A glutamate on one helix of the target, a DUF541 domain-containing protein from Priestia, stood at the meeting point of a salt bridge, a hydrogen bond and a packing contact from the starting nanobody. Every structure described here was a computer model, and every binding outcome was predicted from such models rather than measured.

Target sequence: MNTMLLEGEGTAVMEPDQASLIIGIVTNNKSPVKAQEENTTRSHNVIRALKTLGISEQNIRTSSYSIYPRYDYIEGVSTLKDYEVQHLLLVTVKDLSLLGLVYETALENGATTTHSMRLSLSNTETTYEEALSNALLGVQHKARSLSKSIGVKVNPIPLKIVERRIEEGTVFTPFAQKALSAEGGPPIEKGELTITAYVKALFHYVY

Starting nanobody, numbered sequentially rather than by an antibody scheme: QVQLQESGGGLVQAGGSLRLSCAASGNTDDLNIMGWYRQAPGKEREFVAAITGSGRTYYADSVKGRFTISRDNAKNTVYLQMNSLKPEDTAVYYCASPPPSYWGQGTQVTVSS

Here is the predicted structure of the unmutated complex.
């Protein structure tokens, strides 16, 4: 049976509609127990304040919790300085226009640092279907091109299609060095998330 | 300690306007972010609008373009101008500051069709 098995790739893009951020609560004390107690208090205050803004419990999670001794180094001699407790919260913000409010609220209520922002998508299925359609069109074009090169006629309707789903794309938005806008929070350049689909298609051809 | 008192609620027809006030008294030096929240019967309390000490404003999607938050720092008062009111805006409106959480007692807004 005269067949060709071809692979195709298709893409589609969409703008991100949510963000995930790391909010850090850092406390220091010569007593590790006191550093932990202060961290617990500040962490509780931050979490409660974010819930008051309407961020649901499933969108506020501990990413890490660590206790470290810190040392001063003077001419190669290390001396214990204190203990540092670092509590990192992973916060998902479903309304990007409120990112500035989230940052300011966290800092006012005991957060010490903010780290790593990742833009993402709440739903990718429609955009994936577009990428998949583009992949099928691409592999059909490849089949036509190859059939011309070897002097055969290809049936553009595949005998078989095999889909391989690829991970969703991510966008790392650079934190702008510009002054904050009147809307508050850091300026955000959203960019586009690329979603990719791959297919294999089996085509029949005749002389 | 801080006390927050809302006023300006009432009954209004759809399409109408109301202006809510939130007067802060007591030890107000630490108040920075002030906000409005609302709770309709049988629903969870939801965020409406916030204003920072620097004057930055934030709004829930459901009220953008219709509501305007402002503040008068000399009077320690925050305002919510509510225009183009809809029956869906019917709720008890609360003025609040993040932790320690200071909440007012609420003011009823009722929008009739």
């Amino acid at each position: 049976m005269n067949t060709m098995l071809l692979e195709g790739e298709g893409t589609a893009v969409m703008e991100p509609d949510q963000a995930s951020l790391i909010i850090g609560i850092v406390t220091n004390n010569k007593s590790p127990v006191k550093a932990q107690e202060e961290n617990t208090t500040r962490s509780h205050n931050v979490i409660r304040a974010l819930k008051t803004l309407g961020i649901s419990e499933q969108n506020i999670r501990t990413s890490s919790y660590s206790i470290y001794p810190r040392y001063d180094y003077i001419e190669g001699v290390s001396t214990l300085k204190d203990y540092e407790v670092q509590h990192l919260l992973l916060v998902t913000v479903k309304d990007l226009s409120l990112l500035g409010l989230v940052y300011e609220t966290a800092l006012e209520n005991g957060a010490t640092t903010t780290h790593s922002m990742r833009l993402s998508l709440s739903n990718t299925e429609t955009t994936y279907e577009e990428a998949l359609s583009n992949a099928l069109l691409g592999v059909q074009h490849k089949a036509r091109s190859l059939s011309k090169s070897i002097g055969v006629k290809v049936n553009p309707i595949p005998l078989k299609i095999v889909e391989r789903r690829i991970e969703e794309g991510t966008v790392f938005t650079p934190f702008a060095q510009k002054a904050l806008s009147a809307e508050g929070g850091p300026p955000i350049e959203k960019g586009e998330l690329t979603i990719t689909a791959y297919v294999k298609a089996l085509f029949h051809y005749v002389y | 300690q801080v006390q927050l008192q809302e006023s300006g609620g009432g009954l209004v027809q759809a399409g109408g306007s109301l202006r809510l006030s939130c007067a802060a008294s007591g030890n107000t030096d630490d108040l920075n972010i002030m906000g409005w929240y609302r709770q309709a019967p049988g629903k969870e309390r939801e965020f409406v609008a916030a204003i920072t000490g620097s004057g930055r404003t934030y709004y829930a999607d459901s009220v953008k373009g219709r509501f305007t938050i402002s503040r008068d720092n000399a009077k320690n008062t925050v305002y919510l101008q509510m225009n183009s009111l809809k029956p869906e805006d019917t709720a008890v409106y609360y003025c609040a500051s993040p932790p320690p959480s200071y909440w007012g007692q609420g003011t009823q807004v009722t929008v009739s069709s």

That glutamate, E104, paired with the binder's R56 and accepted a hydrogen bond from its Y58, both in CDR2, while I33 of CDR1 packed against it. Beside it, target L98 and L101 offered a hydrophobic patch to binder F47 and Y58. CDR3 lay toward target A49 and N109. Each variant was compared with the parent sequence, meaning the best design up to that point.

The modeled complex suggested that P98A/S101L greatly loosened binding. In CDR3, P98 had packed against target A49 and T105, while S101 only grazed R48. The variant could not be placed reliably on the target, so its contacts were unknown. Losing the proline ring may have relaxed the loop, but the two mutations could not be separated.

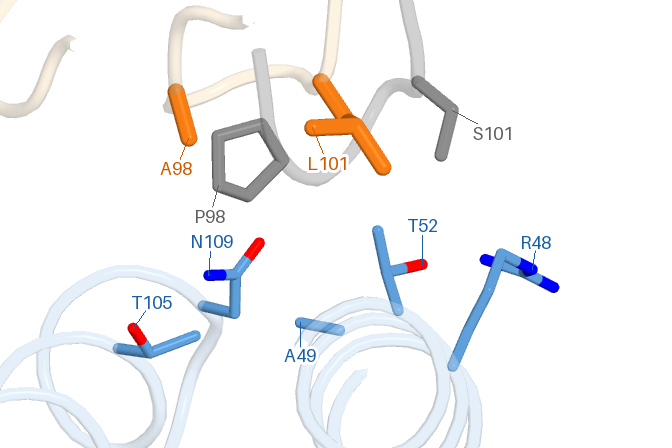
Binder mutations P98A/S101L near target R48, A49 and T105, with old side chains gray, new ones orange and target residues blue. These views use one predicted model apiece and draw its polar contacts as dashes; a bond that most other predictions lack is treated as absent in the text.

The predicted outcome of I33H was a large loss of binding. Isoleucine had rested against target E104, T105 and E108, and histidine yielded no dependable model of the complex. A branched aliphatic group probably fitted this helical surface better than a flat, polar ring.

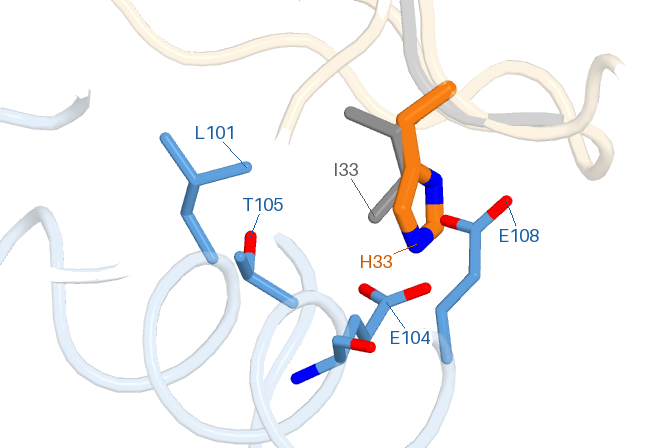
I33H, laid onto the parent's pose, near target E104, T105 and E108.

Against the parent sequence, D30E/R56Y/Y58L was computed to bind far more weakly, with no settled orientation. D30 of CDR1 had made no lasting contact, but R56 and Y58 had supplied the salt bridge and hydrogen bond to target E104. Tyrosine lacks the charge for the former and leucine the hydroxyl for the latter, a plausible cause of the loss.

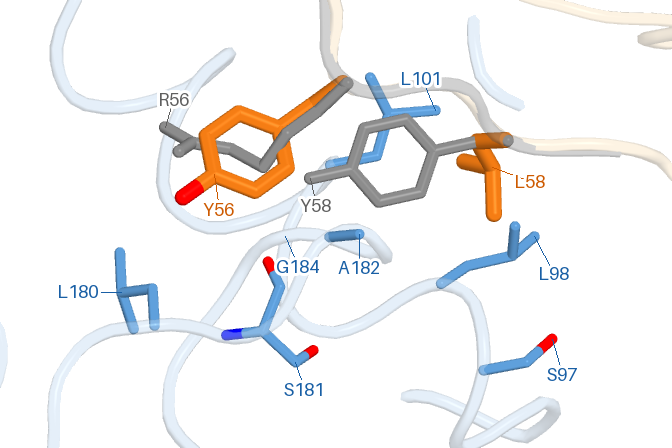
R56Y/Y58L, laid onto the parent's pose, near target L98, L101, A182 and G184.

Y58I was predicted to be strongly unfavorable, leaving the binding geometry uncertain. The tyrosine had covered target L98, G100, L101 and G184 while directing its hydroxyl to E104. Since isoleucine is also hydrophobic, the ring's breadth, its hydroxyl or both appeared to matter.

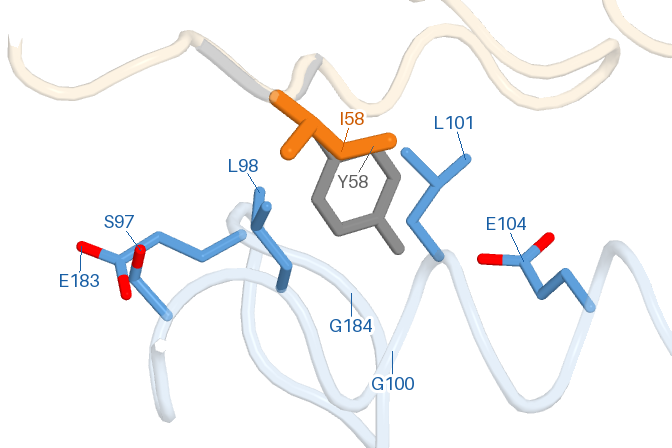
Y58I, laid onto the parent's pose, near target L98, G100, L101 and E104.

Modeling suggested that I33R/Y58N loosened binding severely, and no trustworthy arrangement emerged. Arginine might seem suited to target E104 and E108, but it displaced the isoleucine that had packed on them. Asparagine, though able to hydrogen-bond, was probably too small to replace tyrosine over the target's leucines. Either mutation could have been responsible.

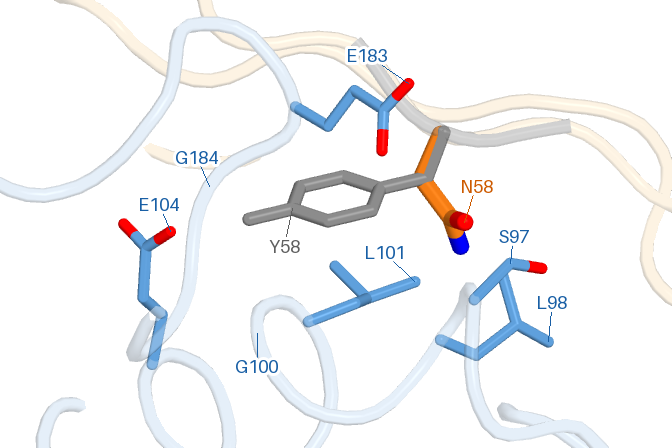
Y58N, laid onto the parent's pose, near target L98, L101 and E104.

For N32T/R56K/P99V, the computed outcome was a loss of binding. N32 of CDR1 had touched target E108, R56 had paired with E104, and P99 of CDR3 had packed against A49 and N109. Lysine preserved the positive charge, but without a reliable model the loss could not be traced to any one position.

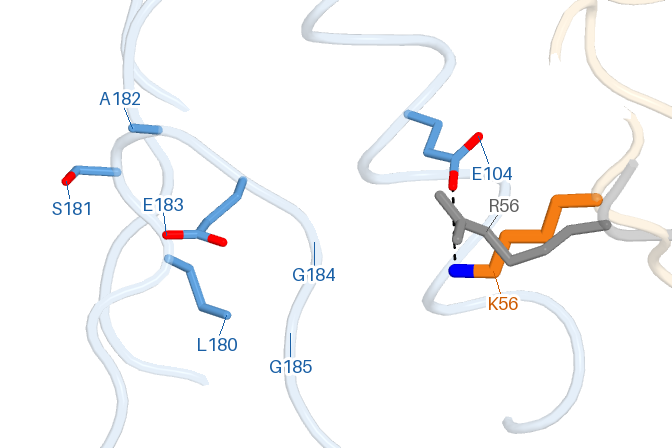
R56K near target E104, A182 and G184.

Compared with its parent, I33F/P99V was predicted to bind much more weakly and could not be positioned with confidence. Phenylalanine may have been too bulky for the space I33 filled against target E104, T105 and E108. Valine also removed a backbone constraint where P99 had met A49 and N109.

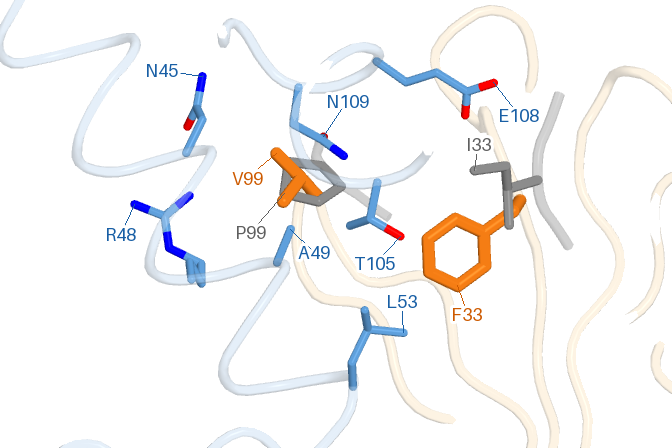
I33F/P99V near target A49, T105, E108 and N109.

T52Q/P99A was highly unfavorable for predicted binding, again without a credible complex. The binder's T52, in CDR2, had only brushed target E104. Glutamine lengthened that side chain while alanine reduced the surface available to target A49 and N109, and their separate effects remained unknown.

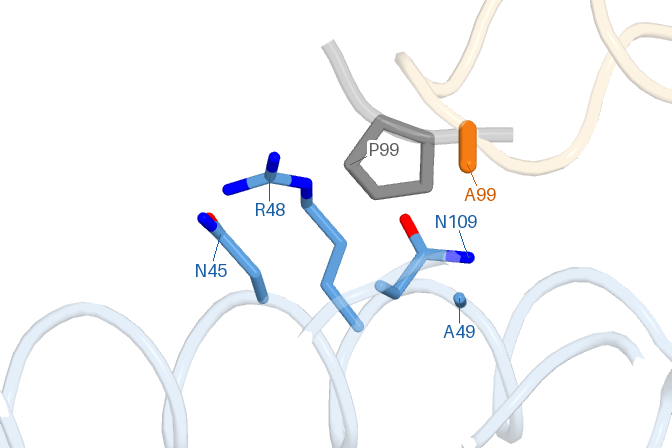
P99A near target R48, A49 and N109.

The calculations suggested that I33F/T52I/P99V greatly loosened binding, with its placement unresolved. Like I33F/P99V, it altered the residues that had packed against target T105 and A49. Adding isoleucine at the edge of target E104 did not compensate.

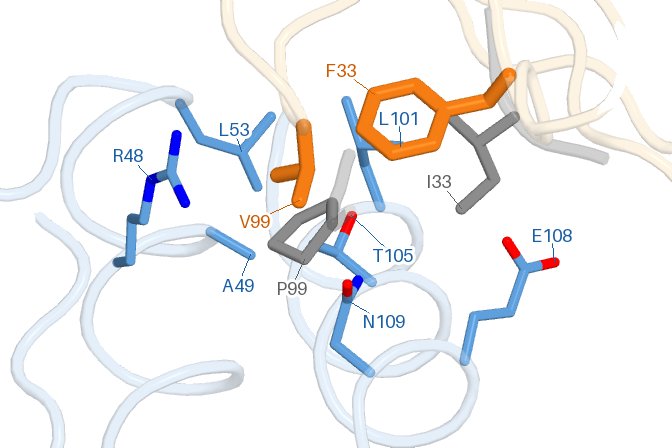
I33F/P99V near target A49, T105, E108 and N109.

The predicted outcome of S101Y was a gain in binding. Where serine had scarcely reached target R48, tyrosine packed against target A49 and T52 and hydrogen-bonded to the backbone of A49. A ring with a polar tip apparently extended CDR3 over helical surface that serine had left unused. Leucine here had been tried only alongside P98A, so it offered no clean comparison. This variant became the parent sequence.

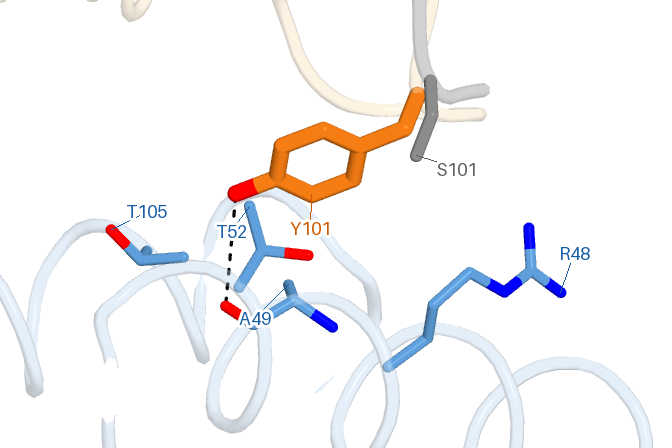
S101Y near target R48, A49 and T52.

Relative to that parent, P98L/Y101E was computed to bind more strongly. P98 had by then retained only a glancing contact with target N109, whereas leucine packed against target T52. Glutamate gave up the tyrosine's contacts and formed a salt bridge with target R48. Elsewhere, framework K64 gained a salt bridge with target D95, and binder N32 lost its packing on E108. Added nonpolar contact and charge pairing may both have helped, and both mutations were carried forward.

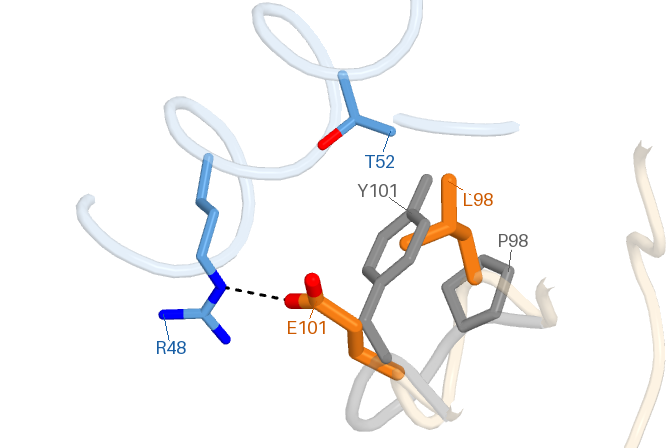
P98L/Y101E near target R48 and T52, with the old binder laid onto the new pose.

T52V/P99N/E101Y was predicted to be favorable for binding. Valine packed on target E104, as threonine had in the parent. Asparagine kept the proline's contacts with target E108 and N109 and added a hydrogen bond to the E108 backbone, while tyrosine packed against R48 in place of the salt bridge. Binder N32 regained E108, although I33 lost target T105 and the K64 salt bridge disappeared. The new hydrogen bond was a plausible contributor, but no mutation could be credited alone. All three entered the parent sequence.

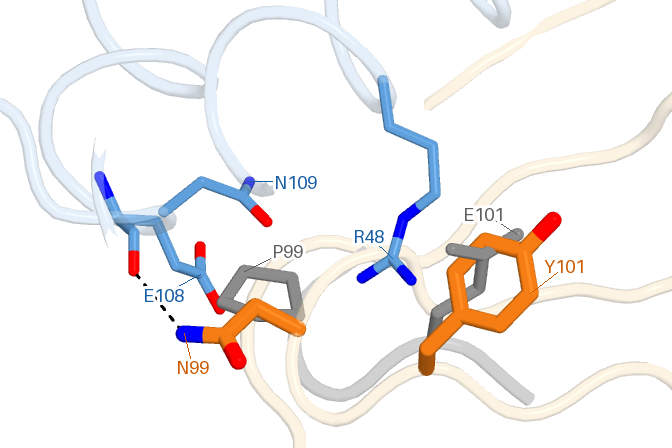
P99N/E101Y near target R48, E108 and N109.

The modeled complex suggested that R56K/Y101N loosened binding. In this parent, R56 packed on target G184 without its earlier salt bridge, and lysine made no persistent contact. Asparagine still touched target R48, though with a smaller side chain. Reduced packing at either position might have explained the loss.

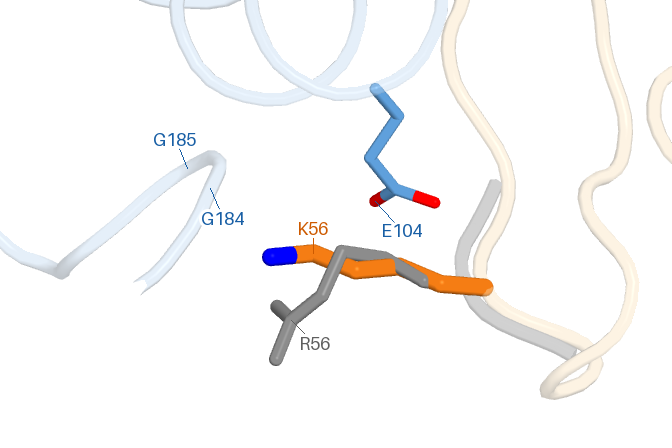
R56K near target E104 and G184.

The computed outcome of D29S was no real change in binding. Neither aspartate nor serine at this CDR1 position made sustained contact with the target, consistent with a site outside the interface. The parent sequence was retained.

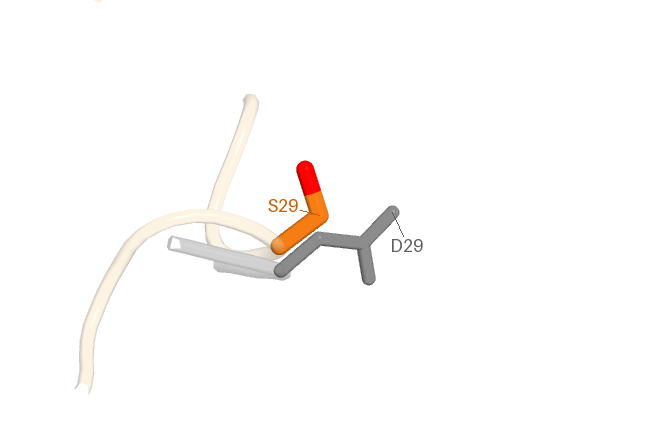
D29S, with no target residue close enough to be drawn.

Against the parent, D30N/R56Y/L98A was predicted to bind far more weakly, and its contacts could not be assigned. Binder D30 had only skimmed target E108, and R56 had rested on G184. Binder L98 had packed against target A49, T52 and L53, a surface that alanine was probably too short to cover, although the other mutations may have shared in the loss.

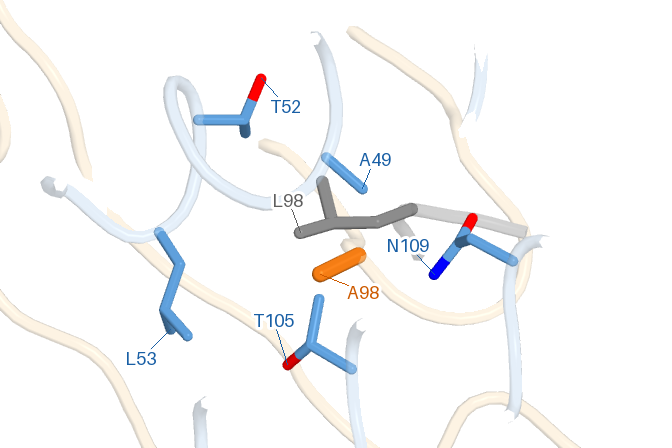
L98A near target A49, T52 and L53.

The best design overall carried T52V/P98L/P99N/S101Y. It was predicted to bind far better than the starting nanobody, with moderate confidence in the modeled interface.

Final sequence: QVQLQESGGGLVQAGGSLRLSCAASGNTDDLNIMGWYRQAPGKEREFVAAIVGSGRTYYADSVKGRFTISRDNAKNTVYLQMNSLKPEDTAVYYCASLNPYYWGQGTQVTVSS

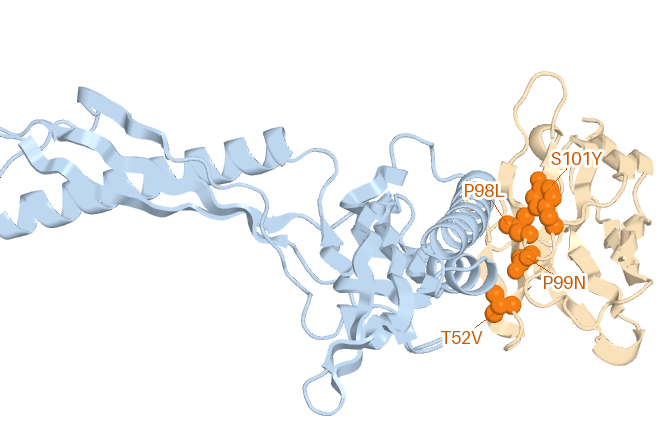
The whole final complex, with the target pale blue, the binder pale orange and side chains that differ from the start as orange spheres.

For this target, the predictions favored a binder that covered the helical surface with nonpolar side chains and placed hydrogen bonds at its edges. The clearest single-mutation evidence supported aromatic, hydroxyl-bearing Y58 over target L98, L101 and E104, aliphatic I33 against E104 and E108, and tyrosine rather than serine at binder position 101, near target R48 and A49. Framework F47 also covered the target's leucines, while Y37 and W103 met target T52. With support only from combined mutations, the models favored leucine at binder position 98, asparagine at 99 beside the target's E108 backbone, and retention of R56, with valine tolerated at 52. They argued against replacing Y58 with a smaller residue, putting a ring or a charge at 33, or trimming 98 to alanine, since every variant that did so suffered a large predicted loss.